Side-chain swaps in a minibinder against a Streptomyces NUDIX protein

The starting design was an 80-residue, three-helix minibinder, modelled against a NUDIX domain-containing protein from Streptomyces. Every structure here, and every verdict on whether a swap helped or hurt binding, was computed rather than measured.

Target sequence: MHSDHDNKRPGHRRIGALLLIRNPDGAVLLVKPSYRKHWQLVGGGVRPGELVPHAALREAAEETGLADVGVGDLLAVDHIAANPKSGAAEGFNFILDGGVLASDAPITLPDPAPGEEEPELTDWKFVPPNELGDYCNPVQHRRICAALAVLDDPSQRAYLAEGQPVTPYSKPRA

Starting binder: SDESPEDIDYEAAVKKLQALLDKMKKDGATVEEADEAAEITEKYVQKLDQLDVDDDSPNLNALIKIHGGFKRLKRELEAQ

Predicted complex (target, then binder):
Amino acid sequence: MHSDHDNKRPGHRRIGALLLIRNPDGAVLLVKPSYRKHWQLVGGGVRPGELVPHAALREAAEETGLADVGVGDLLAVDHIAANPKSGAAEGFNFILDGGVLASDAPITLPDPAPGEEEPELTDWKFVPPNELGDYCNPVQHRRICAALAVLDDPSQRAYLAEGQPVTPYSKPRA
Amino acid sequence: SDESPEDIDYEAAVKKLQALLDKMKKDGATVEEADEAAEITEKYVQKLDQLDVDDDSPNLNALIKIHGGFKRLKRELEAQ
Repeated sequence: MHSDHDNKRPGHRRIGALLLIRNPDGAVLLVKPSYRKHWQLVGGGVRPGELVPHAALREAAEETGLADVGVGDLLAVDHIAANPKSGAAEGFNFILDGGVLASDAPITLPDPAPGEEEPELTDWKFVPPNELGDYCNPVQHRRICAALAVLDDPSQRAYLAEGQPVTPYSKPRA
Repeated sequence: SDESPEDIDYEAAVKKLQALLDKMKKDGATVEEADEAAEITEKYVQKLDQLDVDDDSPNLNALIKIHGGFKRLKRELEAQ
């Protein structure tokens, strides 16, 4: 049929599971990785054999200390190109609705891993949408805004590349 | 130096700095030597961070671990 010799050894791609969690005012929960300038959504890598929503739940519990963070609908898929300079592999991030947490939810960041000097995350904050650009890099900012737009209008499509909409076989949106 | 983040060979930097950390742990170092190595490594981390969108660069992760290694070594030397 349409198989090739690489069918038994598919190409390596990383898969990320990210959660868009808001407070009642619509501010977005961000976490601050140690040693990094920019803040990120709650989330992490999907393990072999793990479903994306299950990875999102696992990461949310680990990164917030809360057992009641849920996972809702898929909001966006963001294709990230490999970067030979940084060594980052090509991948896809799935952004899922993480619902709403109280502004004073008792978020507890994880302790450092055994043998590590520093924790993986050093801070968290609910950030209003109009301030996201002060915390996130441009790709992350665009993907979060696209996911927020899907929450406001679920008929929108958020298939992204580097946080920008992809429109195969048609004119790009302006 | 002040090389642009885009012009640095980060894989080479990782190899060089890992070898330096291993040598200092085996042969010893001064507090000042460990501190200087940590500062150099931190500058590489800051530059590569500008290029890494999703916190998944193997080179960046390696540099962060090496930086922690130099910081731990400095702390251990200060305690002697």

The binder sat on the target with the end of its second helix, its third helix and the acidic loop between them. Its D49, D52 and D55 formed salt bridges with target R36, while D54 and D56 paired with target R14. Binder residues 57 to 59 lay along the target loop carrying S86 and G87. Farther along helix 3, I64 and H67 rested against target Y35, and R72 and R75 reached target E117. Each mutant was built on the current lead and compared with it.

Mutant 1. Per the model, D54G+R72H probably did not alter affinity for the target. Glycine gave up binder D54's salt bridges to target R14 and R143 and its hydrogen bond to N93. Binder H72 still met target E117, through a hydrogen bond instead of a salt bridge. New contacts from binder I8, Y10 and L48 to target K85 may have offset the losses. The starting design remained the lead.

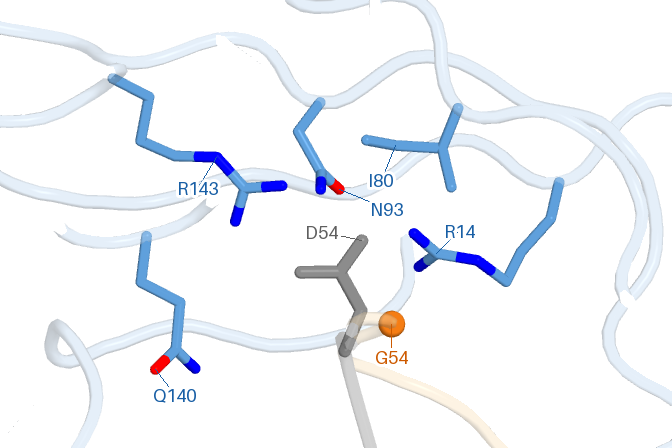
D54G near target R14, N93 and R143, with the old side chain in gray, the new one in orange and target residues in blue. Only one of the repeated predictions is pictured each time, with dashes for its possible hydrogen bonds; the text counts only contacts that most of the models share.

Mutant 2. L60I+R75Y was predicted to leave the binder about as potent as the current lead. Isoleucine leaned on target R36 as leucine had, while binder Y75 dropped the salt bridge to target E117. That bridge, near the end of helix 3, looked dispensable here. Neither swap was kept.

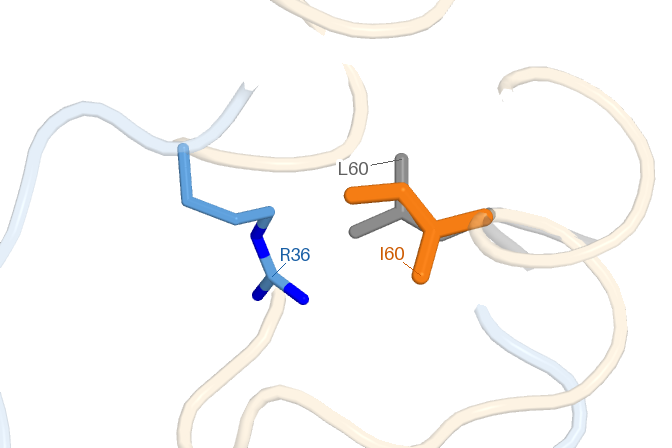
L60I beside target R36.

Mutant 3. With V53T+G68K applied, binding was expected to strengthen. Binder G68 had only grazed target E117, but lysine lay against target Y35 and formed a salt bridge with E116. Its long hydrocarbon stem and charged tip suit an aromatic ring beside an acidic loop. Binder T53, meanwhile, lost valine's packing against target V139 and its backbone hydrogen bonds to N137 and Q140. The contacts pointed toward the lysine, though neither swap was tested alone. Both went into the new lead.

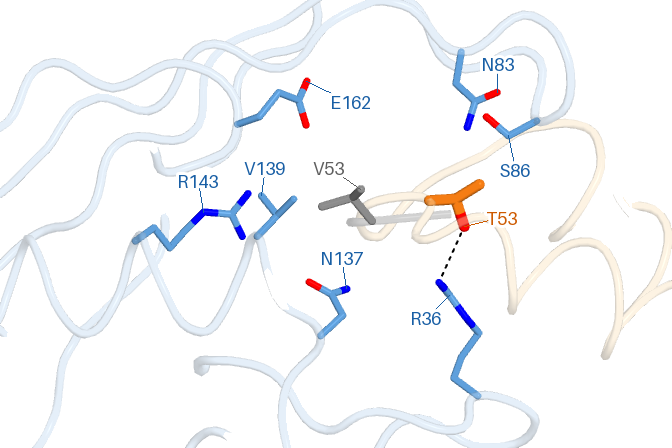
V53T with target N137, V139 and R143.

Mutant 4. By the model's reckoning, L51Y+P58R probably lowered affinity. Tyrosine kept leucine's contact with target K85. Binder P58 had nestled against target G87 and A88, whereas arginine held only G87, and binder K68 lost its bridge to target E116. Proline fits well at the start of a helix, so replacing it may have loosened the seating of helix 3.

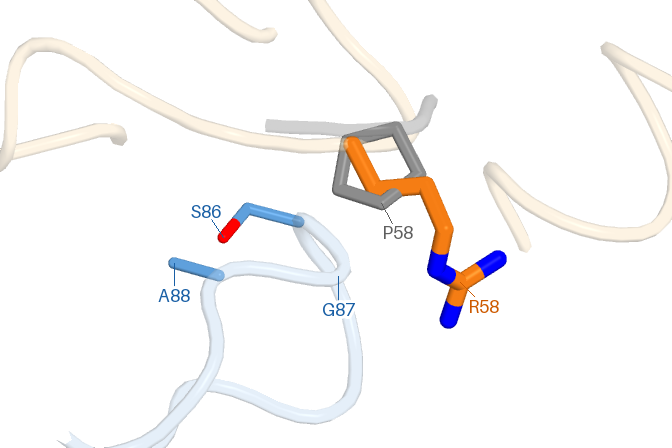
P58R against target S86, G87 and A88.

Mutant 5. I64F+R75Y may have made the binder less potent than the current lead, according to the prediction. Binder F64 still met target Y35, but binder K68 and K71 lost their contacts with that ring, and Y75 again let go of target E117. Since R75Y had been tolerated in mutant 2, crowding by the larger phenylalanine seemed the likelier cause.

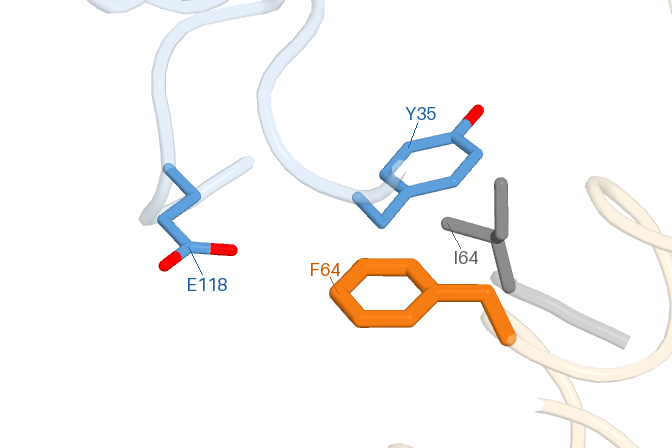
I64F near target Y35 and E118.

Mutant 6. With D49Y+K68Y in place, the modelled hold on the target weakened. Binder D49 had made a salt bridge to target R36 and a hydrogen bond to the backbone of K37, and binder K68 had paired with target E116. Both tyrosines found surfaces to lie on, including target Y35, but neutral rings apparently could not make up for the lost charge pairs.

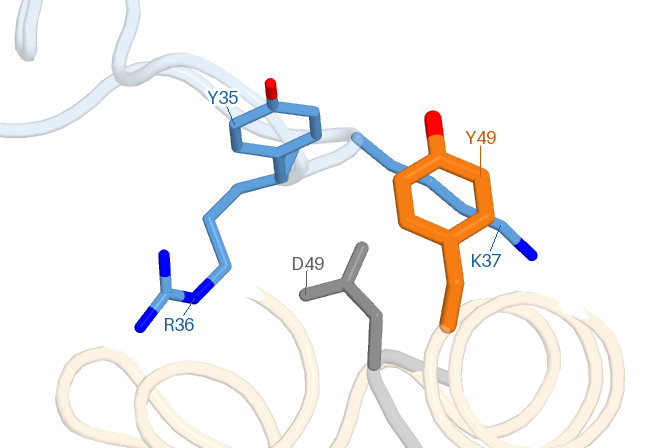
D49Y beside target Y35, R36 and K37.

Mutant 7. Per the model, D55P+K71R probably left affinity where it was. Binder D55 made only glancing contacts in this lead, and proline settled against target Q40. Binder R71 reproduced lysine's hydrogen bond to target Y35 and salt bridge to E118. Little was traded either way, and the lead stayed the same.

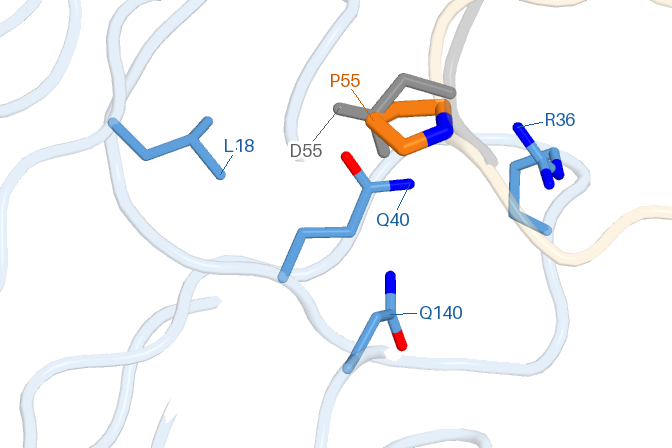
D55P among target L18, R36, Q40 and Q140.

Mutant 8. I8N+D54W was predicted to make the binder far less potent than the current lead. Tryptophan spread across target R14, I80, F92 and N93, but forfeited aspartate's salt bridge to R14. Binder positions 6 and 8 also lost their backbone hydrogen bonds to target K85. Despite the added packing, a large ring may have been a poor match for this arginine-lined site.

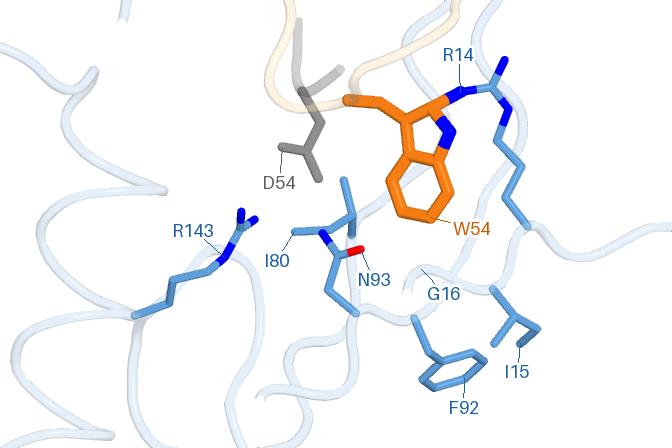
D54W among target R14, I80, F92 and N93.

Mutant 9. When E6D+K68P was applied, computed binding weakened. Binder position 6 kept its hydrogen bond to target K85, which ran through the backbone. Proline lost lysine's bridge to target E116 and most of its contact with Y35, and nearby binder K71 lost its partners too. Proline in mid-helix may also have distorted helix 3.

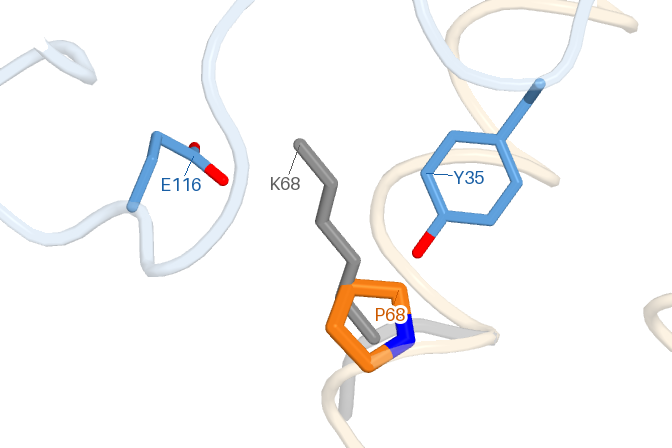
K68P near target Y35 and E116.

Mutant 10. The model suggested that L48K+L60T probably lowered affinity. Binder L48 had touched both target K85 and S86, but lysine kept only S86, while binder T60 stayed against target R36. Binder E6, I8 and Y10 all came away from target K85 as well, possibly because the new positive charge repelled it.

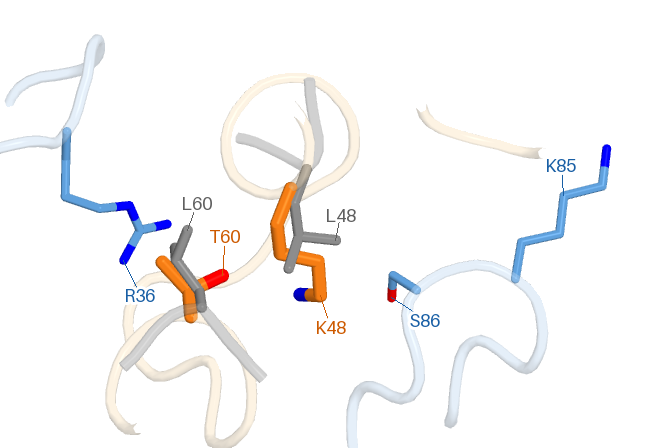
L48K+L60T with target R36, K85 and S86.

Mutant 11. I64R+R75W may have left the binder far less potent than the current lead, going by the prediction. The swaps replaced an isoleucine that rested on target Y35 and an arginine paired with target E117. The model could not place this mutant on the target reliably, so there were no new contacts to explain the drop.

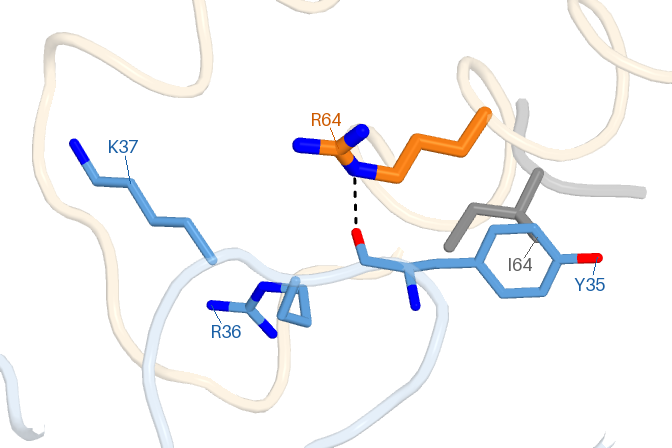
I64R with target Y35, R36 and K37.

Mutant 12. With S57Q+P58T, binding was expected to weaken sharply. Glutamine, like serine before it, only brushed the target, while threonine lost proline's snug fit against target G87 and A88. Those changes seemed small for so large a drop. Serine followed by proline often stabilizes the start of a helix, so the cost may have lain in the binder's own shape.

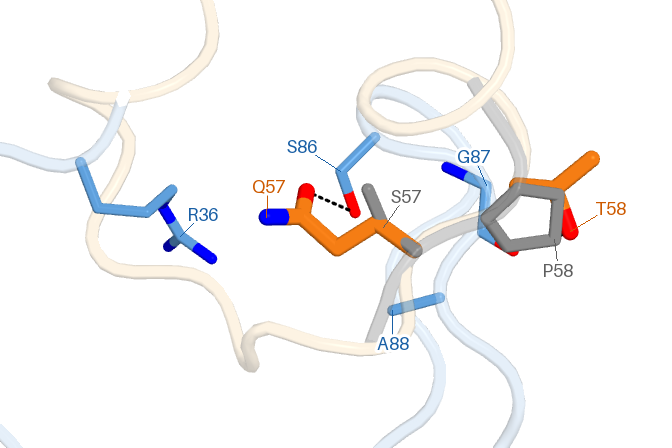
S57Q+P58T along target S86, G87 and A88.

Mutant 13. Per the model, L48M+D54E probably reduced affinity. Glutamate kept the negative charge, yet it lay against target I80 and lost aspartate's salt bridge to target R14 and backbone hydrogen bond to R36. Binder M48 no longer packed against target K85. The longer acid was perhaps unable to put its charge in the same place.

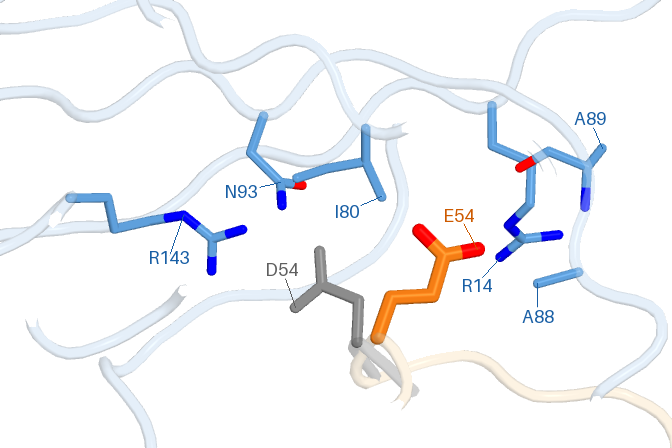
D54E near target R14, I80 and R143.

Mutant 14. Y10L+D52S was predicted to render the binder less potent than the current lead. Leucine scarcely reached target K85, where tyrosine had rested, and the backbone hydrogen bonds from binder E6 and I8 to that lysine disappeared. Binder position 52 made little contact before or after, though removing an acid near target R36 may have cost some attraction.

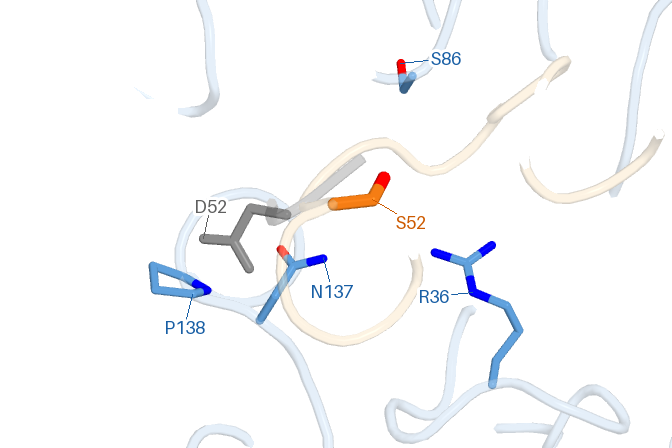
D52S with target R36, S86 and N137.

Mutant 15. Once Y10D+D54V was applied, predicted binding fell steeply. Valine turned to target I80 and A88, leaving behind the salt bridge to R14. Binder D10 still touched target K85, but binder E6 and L48 lost their hold on that loop. As in mutant 8, a hydrophobic residue at binder position 54 accompanied a large loss, with a second swap clouding the cause.

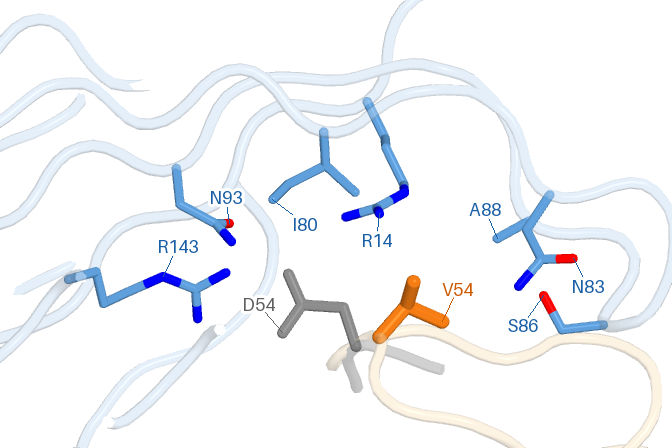
D54V among target R14, I80 and A88.

Mutant 16. In the model, E6Q+K68S probably lowered affinity. Binder Q6 preserved the backbone hydrogen bond to target K85, but S68 was too short to reach target Y35 or E116, and binder K71 disengaged as well. Tyrosine, proline and now serine had each appeared at position 68 in a poorer mutant, suggesting that lysine's reach and charge mattered.

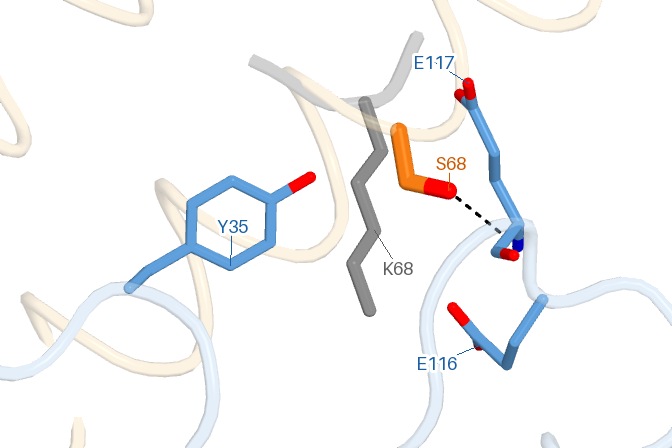
K68S near target Y35, E116 and E117.

Mutant 17. T53V+N59Y may have made the binder more potent than the current lead, by the model's estimate. Restoring valine brought back the packing against target V139 and the backbone hydrogen bonds to N137 and Q140. Tyrosine exchanged asparagine's hydrogen bonds to the target backbone for packing across target S86 and G87, where glycine leaves room for a ring. Binder D55 and D56 also regained salt bridges to target R36 and R14, respectively. Either swap could have contributed, and both were carried forward.

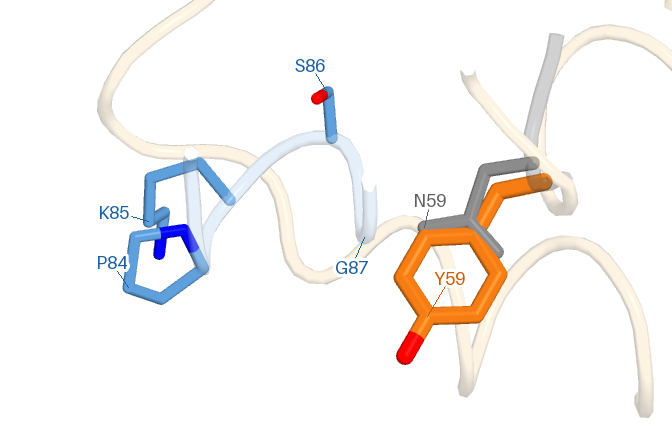
N59Y beside target P84, K85, S86 and G87.

Mutant 18. With L51Y+D54I applied, binding was expected to weaken greatly. Tyrosine gained packing against target K85, but isoleucine lost aspartate's salt bridges to target R14 and R143 and its hydrogen bond to N93. Binder D52 and V53 lost contacts too, suggesting that the loop as a whole had been unseated.

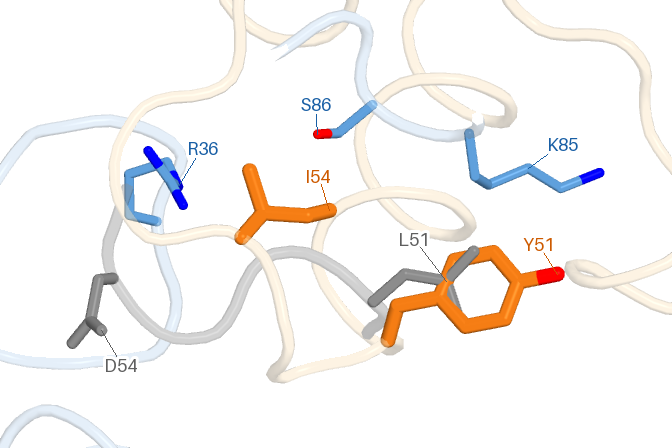
L51Y+D54I near target R36, K85 and S86, with the old binder laid onto the new pose.

The best design of the series was mutant 17, whose predicted binding was far better than the start's and whose interface was modelled with confidence. With position 53 back at valine, it differed from the start only by N59Y+G68K.

Final binder: SDESPEDIDYEAAVKKLQALLDKMKKDGATVEEADEAAEITEKYVQKLDQLDVDDDSPYLNALIKIHKGFKRLKRELEAQ

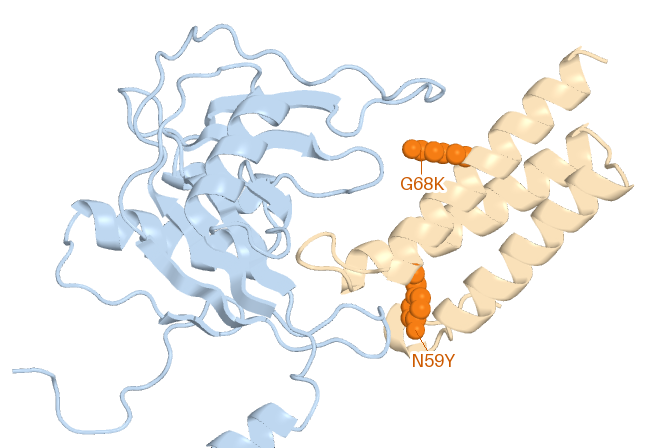
The final complex, with the target in pale blue, the binder in pale orange and the N59Y and G68K side chains as orange spheres.

Against this target, the predictions favored an acidic patch, made of binder D49, D52, D54, D55 and D56, facing target R14, R36 and R143, with binder V53 against target V139. Binder position 54 appeared sensitive to size and shape as well as charge. Aspartate suited it and glycine was tolerated once, but the mutant with glutamate fared worse, and those with valine, isoleucine or tryptophan far worse.

Along the target's K85 to A88 loop, they favored leucine at binder position 48, serine and proline at 57 and 58, and tyrosine at 59. Around target Y35, they favored isoleucine at binder position 64 and a long, positive side chain at 68 that could also reach target E116. Binder positions 55, 60, 71, 72 and 75 each tolerated a swap.

Because the swaps came in pairs, these preferences are inferences. On that footing, the predictions argued against hydrophobic bulk at binder position 54, replacing P58, enlarging I64, or taking the charge off D49 or K68.